# Substitutions in a minibinder against ribonuclease VapC

The target was the bacterial ribonuclease VapC.

Target sequence: MILLDSNVLVALTDPRERLHRRAARDLRRLARSPLGVPLPVLTEACFLLPRAHHRARLRDLLQALSAGPCPIADDAGLRNDIFAWLVGYADHEPDWADGYLAVVCGRERRFKVWTYDREFRTIWRRPDGSRIPLAV

Starting binder sequence: MTLREFLFFVLDQPNYDEVFNAFEARLRAILGSSGAANAFVASIRFAYEKMKEIHIAYDEADSSGDEDDQ

Computed backbone of the complex, before any changes:
Amino acid sequence: MILLDSNVLVALTDPRERLHRRAARDLRRLARSPLGVPLPVLTEACFLLPRAHHRARLRDLLQALSAGPCPIADDAGLRNDIFAWLVGYADHEPDWADGYLAVVCGRERRFKVWTYDREFRTIWRRPDGSRIPLAV
Amino acid sequence: MTLREFLFFVLDQPNYDEVFNAFEARLRAILGSSGAANAFVASIRFAYEKMKEIHIAYDEADSSGDEDDQ
């Protein structure tokens, strides 16, 4: 499964976004791959796209993508692991969604992240220090 | 087959609006005209229009001839 980051949702939702055409191209390349949108990522995208018409476009986008939720159970162990990851990266001020994606990719090692955030390539690691697999 | 895969299959046709319109008409014929049926068909139309927008953006990027993904 490929997990979307919020910058991908923003890029696909708004045709005026600088990355819209790149995101459209990357989506076409990933056409048969299962896509997931974790709830923390969707929440972040809603902050970045606060207008009512953006919410309708996000709804339509998620349906068009056949993007499901992240299948990882939301338990106290997951929450604690995300906080520990954020503490370990505090100097870089990561968002909760960054820690969520890193920790989940540590638990489901075949998951990949679709993101345009350079930190996923250069700084963010799984909890064990291994590289987070990237879809693009 | 997911909705995404189906919508890309439709958008690969040169006459994709005609293909989707025929599918939509068939869906309406099967589901009828109840409020719930109309809402469902409208949601599929909205998904198609969103994916069509993405498809057009992809097509324009490819047809510029400056970058080759192949």

All structures and effects on binding described here were predicted by computation, and none was measured in a laboratory.

## 1. Mutant F46Y

F46Y, in the binder's third helix, ranked far worse than the starting design, which served as the first reference. Phe46 had rested against target Asp60, whereas the mutant could not be placed reliably on the target. Tyrosine adds only a hydroxyl, so that group may have lacked room or a hydrogen-bonding partner. The reference was kept.

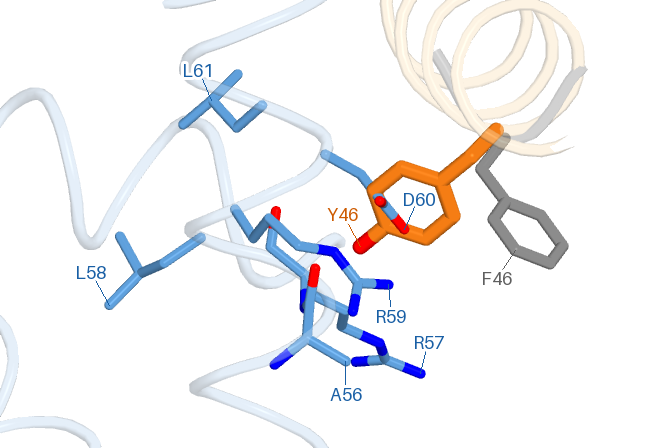
F46Y overlaid on the reference pose near target Ala56 to Leu61, with the old side chain gray, the new one orange and target residues blue. Only one of the repeated predictions is pictured each time, with dashes for its possible hydrogen bonds; a bond that most other predictions lack is treated as absent in the text.

## 2. Mutant R4K

In the binder's first helix, R4K was predicted to be severely damaging and was dropped. Arg4 had hydrogen-bonded to the backbone of target Leu30, Ala31, Ser33 and Leu65 while lying against Leu35 and Leu65. No dependable complex emerged with lysine. The charge was conserved, but a lysine amine probably could not replace the broad guanidinium group, which can reach several backbone carbonyls at once.

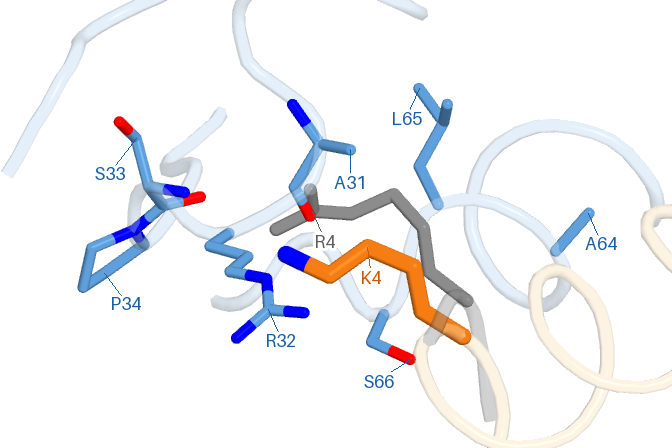
R4K overlaid on the reference pose, with target Ala31 to Pro34 and Ala64 to Ser66.

## 3. Mutant D12Y

The substitution D12Y was expected to reduce affinity greatly. Asp12, in the binder's first helix, had formed a salt bridge with target Arg28, and the mutant's binding mode was uncertain. Tyrosine both removed the charge and put a large ring where a short polar group had met the arginine, and either change could have contributed. Asp12 stayed.

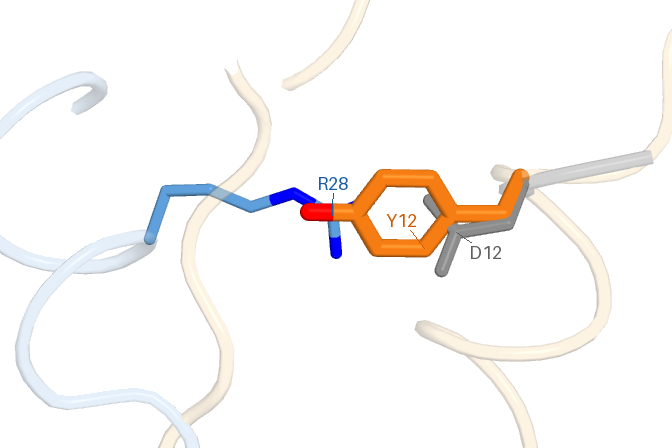
D12Y superimposed on the reference pose beside target Arg28.

## 4. Mutant F8Q

F8Q ranked far below the reference and was set aside. From the binder's first helix, Phe8 had covered target Leu27 and Arg28, but the glutamine mutant had no well-defined position on the target. A flat ring suits a leucine and the long side chain of an arginine, and a flexible polar amide was presumably a poor substitute.

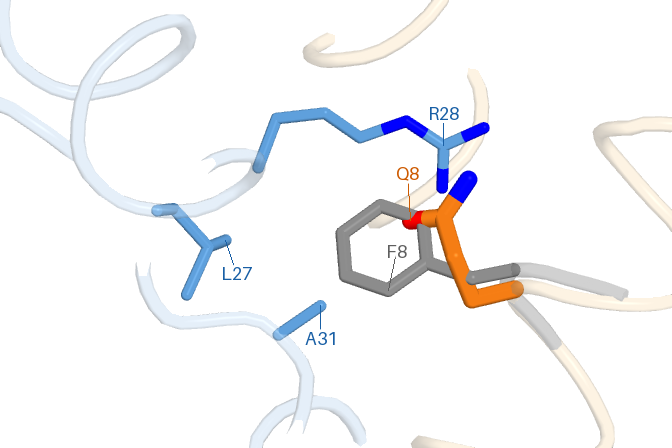
F8Q overlaid on the reference pose, with target Leu27, Arg28 and Ala31.

## 5. Mutant D62E

D62E was expected to enhance affinity, and this mutant became the reference. Asp62, in the binder's third helix, had made no lasting contact with the target, while Glu62 formed a salt bridge with target Arg25. Since both residues carry the same charge, the likely explanation was reach: an extra methylene brought the carboxylate within range of the arginine.

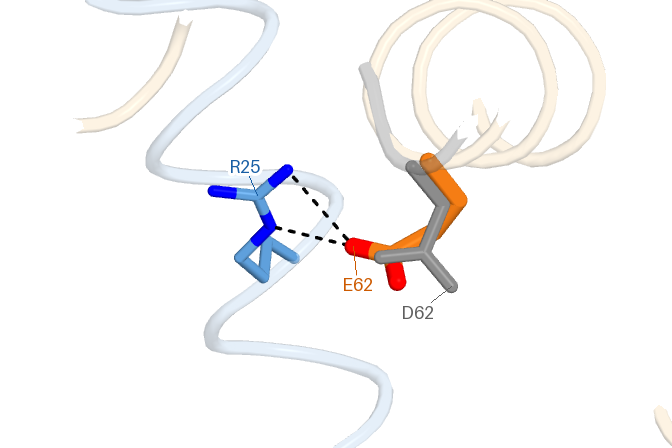
D62E shown with target Arg25.

## 6. Mutant E5F

A large loss of affinity was predicted for E5F, so the reference still carried D62E alone. Glu5, in the binder's first helix, had only grazed the target loop at Ala31 and Arg32. The mutant gave no trustworthy bound structure, and such light contacts did not explain so large an effect. An acid may simply have suited the surroundings of target Arg32 better than a hydrophobic ring.

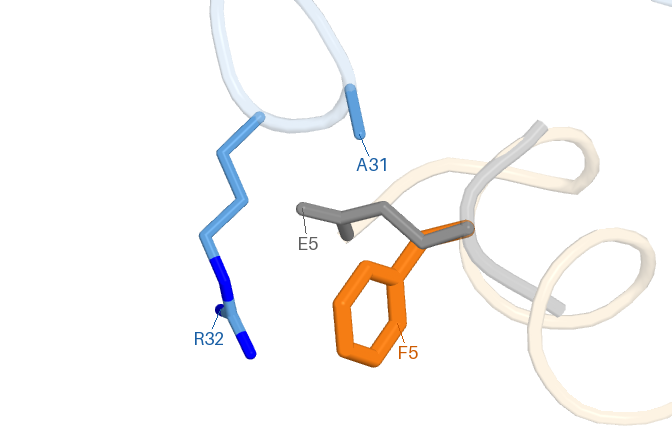
E5F superimposed on the reference pose near target Ala31 and Arg32.

## 7. Mutant A47Q

A47Q was predicted to be highly damaging and was not retained. Ala47, in the binder's third helix, had sat against Gln63 and Ala64 of a target helix. With glutamine, the arrangement of the complex was unresolved. Alanine lets helices approach closely, so the longer side chain probably did not fit between them.

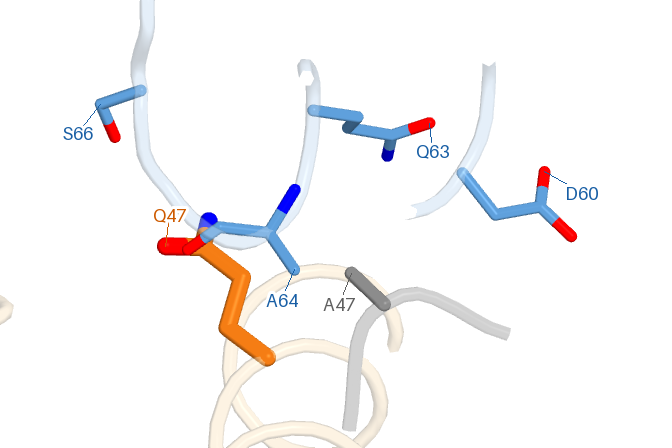
A47Q with target Asp60, Gln63, Ala64 and Ser66.

## 8. Mutant F8I

With F8I, the binder ranked far worse, and Phe8 was kept. Its ring had lain over target Leu27 and Arg28, and the isoleucine mutant could not be positioned with confidence. Together with F8Q, this suggested that hydrophobicity alone was insufficient. The site seemed to need the reach or flat face of phenylalanine, which a shorter, branched side chain lacks.

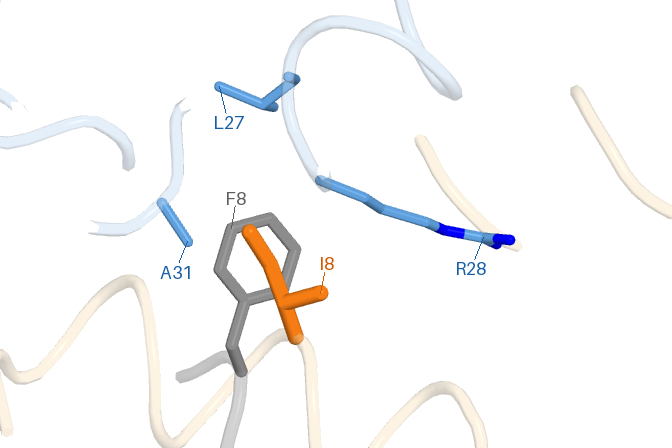
F8I with target Leu27, Arg28 and Ala31.

## 9. Mutant D59L

D59L ranked better and joined D62E in the reference. Neither aspartate nor leucine at this position in the binder's third helix touched the target consistently, so contacts did not account for the gain. Leucine favors helices more than aspartate does, and it removed a charge from an acidic stretch of the binder, making a steadier helix one possible cause.

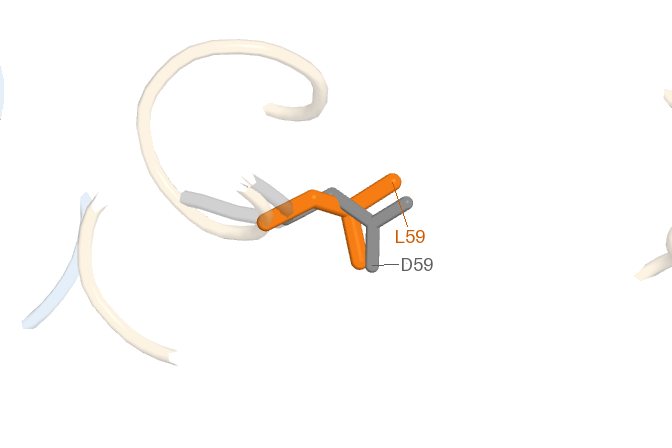
D59L, with no target residue near enough to be drawn.

## 10. Mutant I54M

I54M was expected to reduce affinity sharply and was discarded. Ile54, in the binder's third helix, had nestled against target Leu12 and Ala24, whereas no reliable placement was found for the mutant. Methionine is also hydrophobic, but it is longer, unbranched and more flexible. This nonpolar patch therefore appeared to select for shape as well.

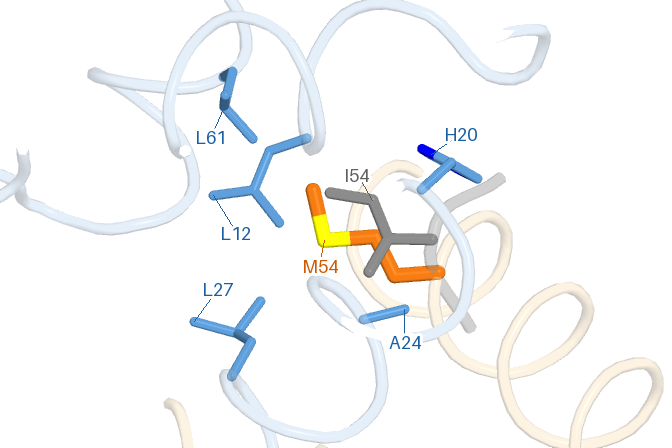
I54M among target Leu12, His20, Ala24, Leu27 and Leu61.

## 11. Mutant F46A and K50V

Together, F46A and K50V were predicted to be advantageous, and both entered the reference. In the binder's third helix, Ala46 preserved the contact with target Asp60. Val50 still touched target Asp60 and Leu61, but gave up the lysine's packing against Thr13 and its hydrogen bonds to the backbone of Leu12 and Thr13.

Elsewhere, binder Arg4 gained a backbone-to-backbone hydrogen bond with target Ala64, binder Met51 reached target Leu65, and binder Glu53 hydrogen-bonded to target His20. The smaller side chains may have let the helix settle more closely, although neither substitution could be credited alone.

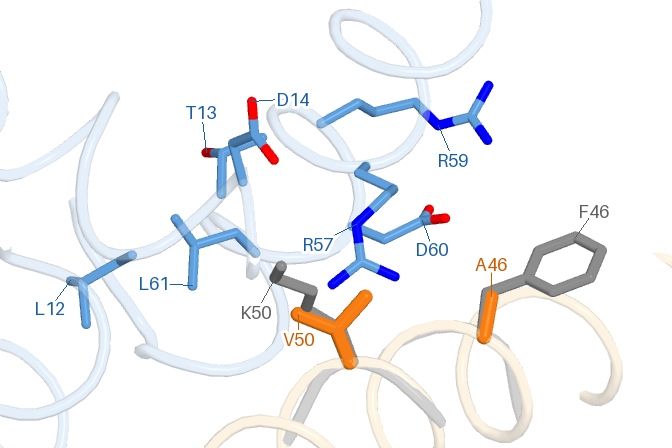
F46A and K50V with target Leu12, Thr13, Asp60, Leu61 and their neighbors.

## 12. Mutant L11E

L11E ranked worse, leaving the reference unchanged. Leu11, in the binder's first helix, had only brushed target Arg28, while Glu11 formed a salt bridge with it. That arginine already had a partner in binder Asp12, so another acid may have added little while sacrificing a helix-favoring hydrophobic residue. A new salt bridge did not guarantee a predicted gain.

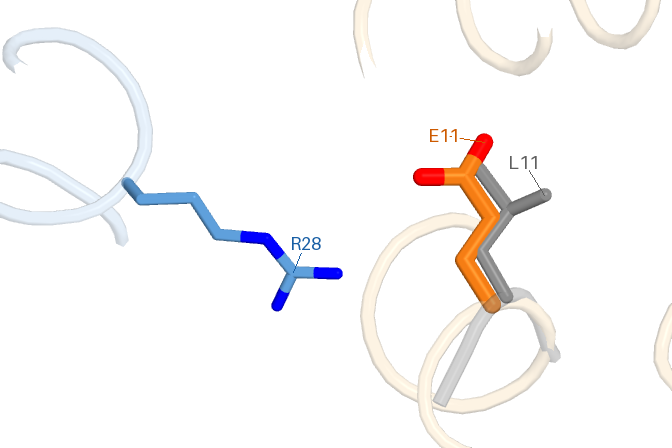
L11E beside target Arg28.

## 13. Mutant L3F

L3F was predicted to be tolerated, with no clear gain, and was not carried forward. At the start of the binder's first helix, Phe3 kept the contact with target Gln63 and the backbone hydrogen bond to Ser66, and also reached Ala64. However, binder Thr2 lost its contact with target Ser66, and binder Arg4 lost its backbone bond to target Ala64. These changes plausibly offset each other.

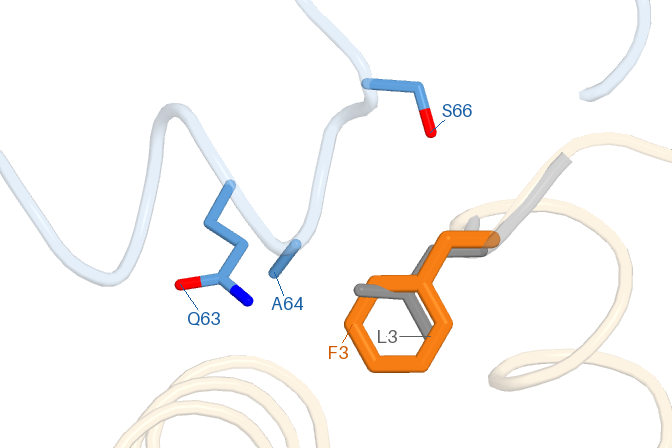
L3F with target Gln63, Ala64 and Ser66.

## 14. Mutant E5D

Expected affinity was essentially unchanged by E5D, so Glu5 remained. The glutamate had only skimmed the target loop, whereas Asp5 formed a salt bridge with its Arg32, and binder Glu62 gained one with target Arg29. In exchange, binder Arg4 lost hydrogen bonds to the backbone of target Ala31 and Leu65, and binder Phe8 lost contact with Ala31. The added charge pairs seemed only to balance those losses.

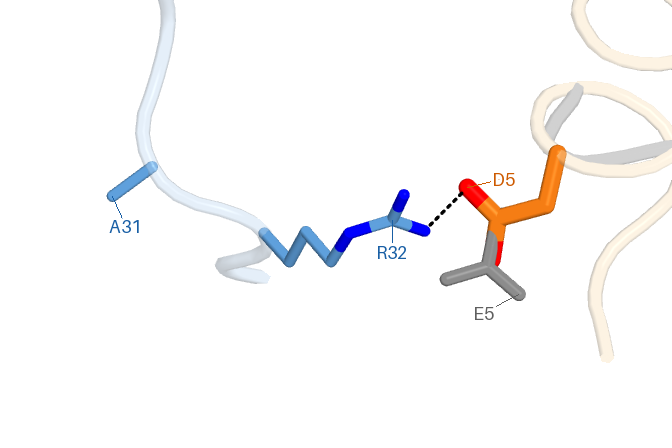
E5D next to target Ala31 and Arg32.

## 15. Mutant F40Y

F40Y ranked about level with the reference and was not adopted. Neither ring at this position in the binder's third helix made persistent contact with the target, which was consistent with the hydroxyl mattering little. Farther along, the backbone of binder Ala61 gained a hydrogen bond to target Arg25, without evident benefit.

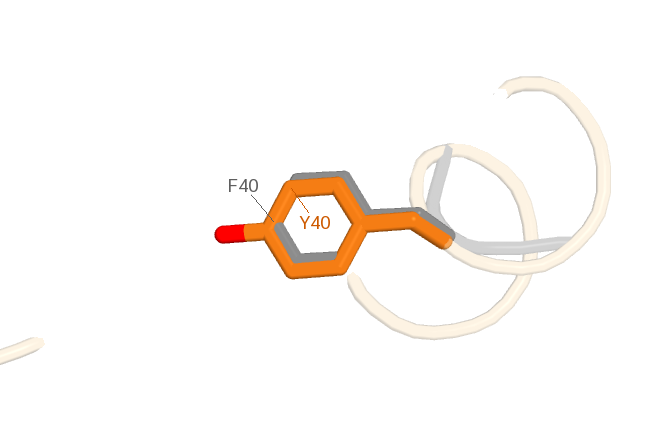
F40Y, with no target residue within drawing range.

## 16. Mutant D12N and D69Y

The pair D12N and D69Y was predicted to be neutral, and the reference stood. Binder Asn12 replaced the salt bridge to target Arg28 with a hydrogen bond. In the binder's terminal loop, Asp69 had lightly touched target Arg18 and Arg22, while Tyr69 found no regular partner. Set beside D12Y, this suggested that a short polar side chain mattered more than charge at position 12, though the paired substitutions could have masked each other.

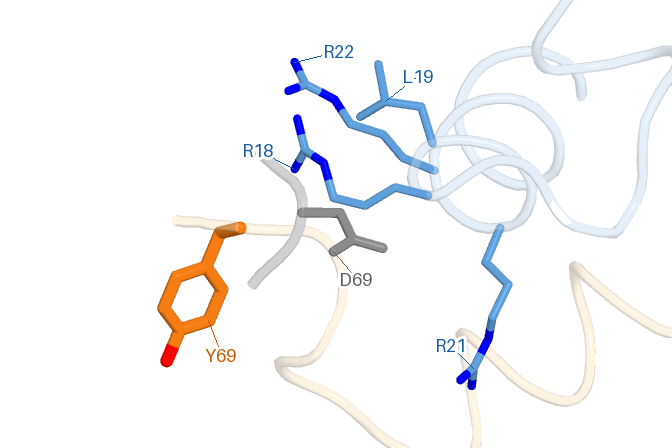
D69Y with target Arg18, Leu19, Arg21 and Arg22.

## 17. Mutant A46G and I54W

Combining A46G with I54W was expected to reduce affinity greatly, and neither was kept. Binder Gly46 had little contact with target Asp60, against which alanine had packed. Ile54 had touched target Leu12 and Ala24, whereas Trp54 hydrogen-bonded to the Leu12 backbone and pressed against Leu12, Leu27, Leu61, Ala64 and Leu65.

Binder Val50 gained contact with target Ala64, but that residue lost its backbone bond to binder Arg4 and its packing with binder Leu7. Binder Met51 also parted from target Leu27. The bulky indole may have displaced its neighbors, or glycine may have destabilized the third helix; the two effects could not be separated.

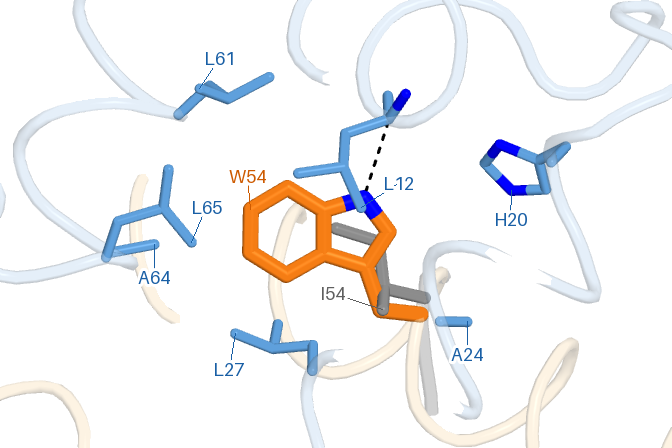
I54W among target Leu12, His20, Ala24, Leu27, Leu61, Ala64 and Leu65.

## 18. Mutant R4K and L7R

The mutant carrying R4K and L7R ranked far worse and was rejected. In the binder's first helix, Arg4 had hydrogen-bonded to the backbone of target Ala31, Ser33 and Leu65, and Leu7 had rested on target Ala64. No convincing complex was obtained. R4K alone had already been predicted to be severely damaging, so the separate effect of L7R was unclear, but an arginine one turn away did not rescue it.

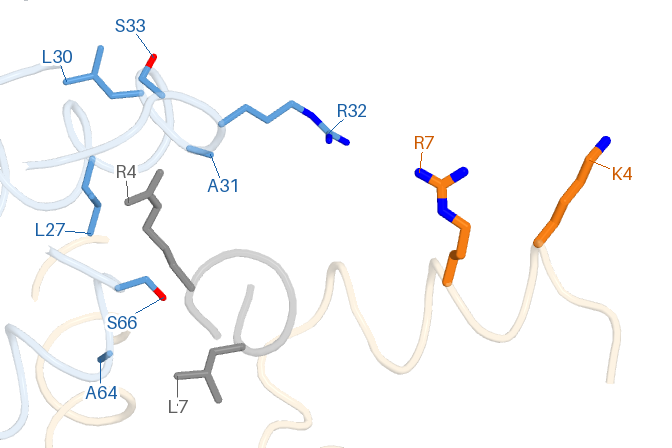
R4K and L7R overlaid on the reference pose, with target Leu27, Leu30 to Ser33, Ala64 and Ser66.

## The best design and what the predictions favored

The best design carried F46A, K50V, D59L and D62E. It ranked far better than the start, and its interface was predicted with confidence.

Final binder sequence: MTLREFLFFVLDQPNYDEVFNAFEARLRAILGSSGAANAFVASIRAAYEVMKEIHIAYLEAESSGDEDDQ

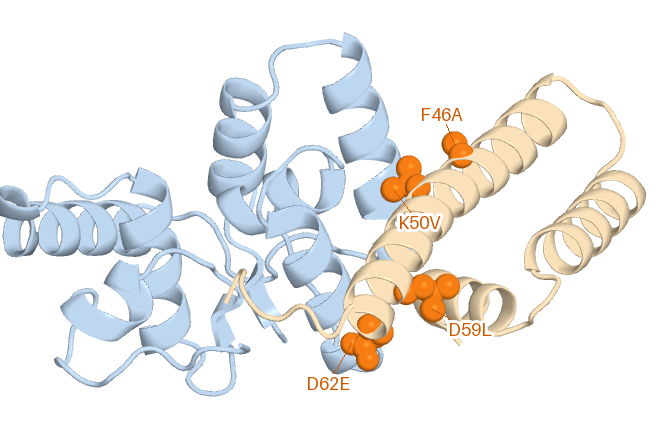
The final complex, with the target pale blue, the binder pale orange and the side chains that differ from the start as orange spheres.

On the binder's first helix, the predictions favored arginine at position 4 to engage the target backbone at Ala31, Ser33 and Leu65, and phenylalanine at position 8 to cover target Leu27, Arg28 and Ala31. They also favored a short polar residue at position 12, facing target Arg28, and either acid at position 5.

On the third helix, they favored compact side chains: alanine at position 47 against target Ala64, isoleucine at position 54 against target Leu12 and Ala24, and the Ala46 and Val50 pair over target Asp60 and Leu61. Binder Met51 and Tyr58 added packing but were never varied. At the periphery, leucine was preferred at position 59 and glutamate at position 62, although the latter's salt bridge to target Arg25 was not a steady feature of the final model.

The predictions argued against lysine at binder position 4, phenylalanine at 5, glutamine or isoleucine at 8, another acid at 11, tyrosine at 12 or 46, and longer side chains at 47 and 54. Overall, they favored a close fit that preserved the Arg4 hydrogen bonds and the nonpolar packing, and extra contacts brought no predicted gain when those were disturbed.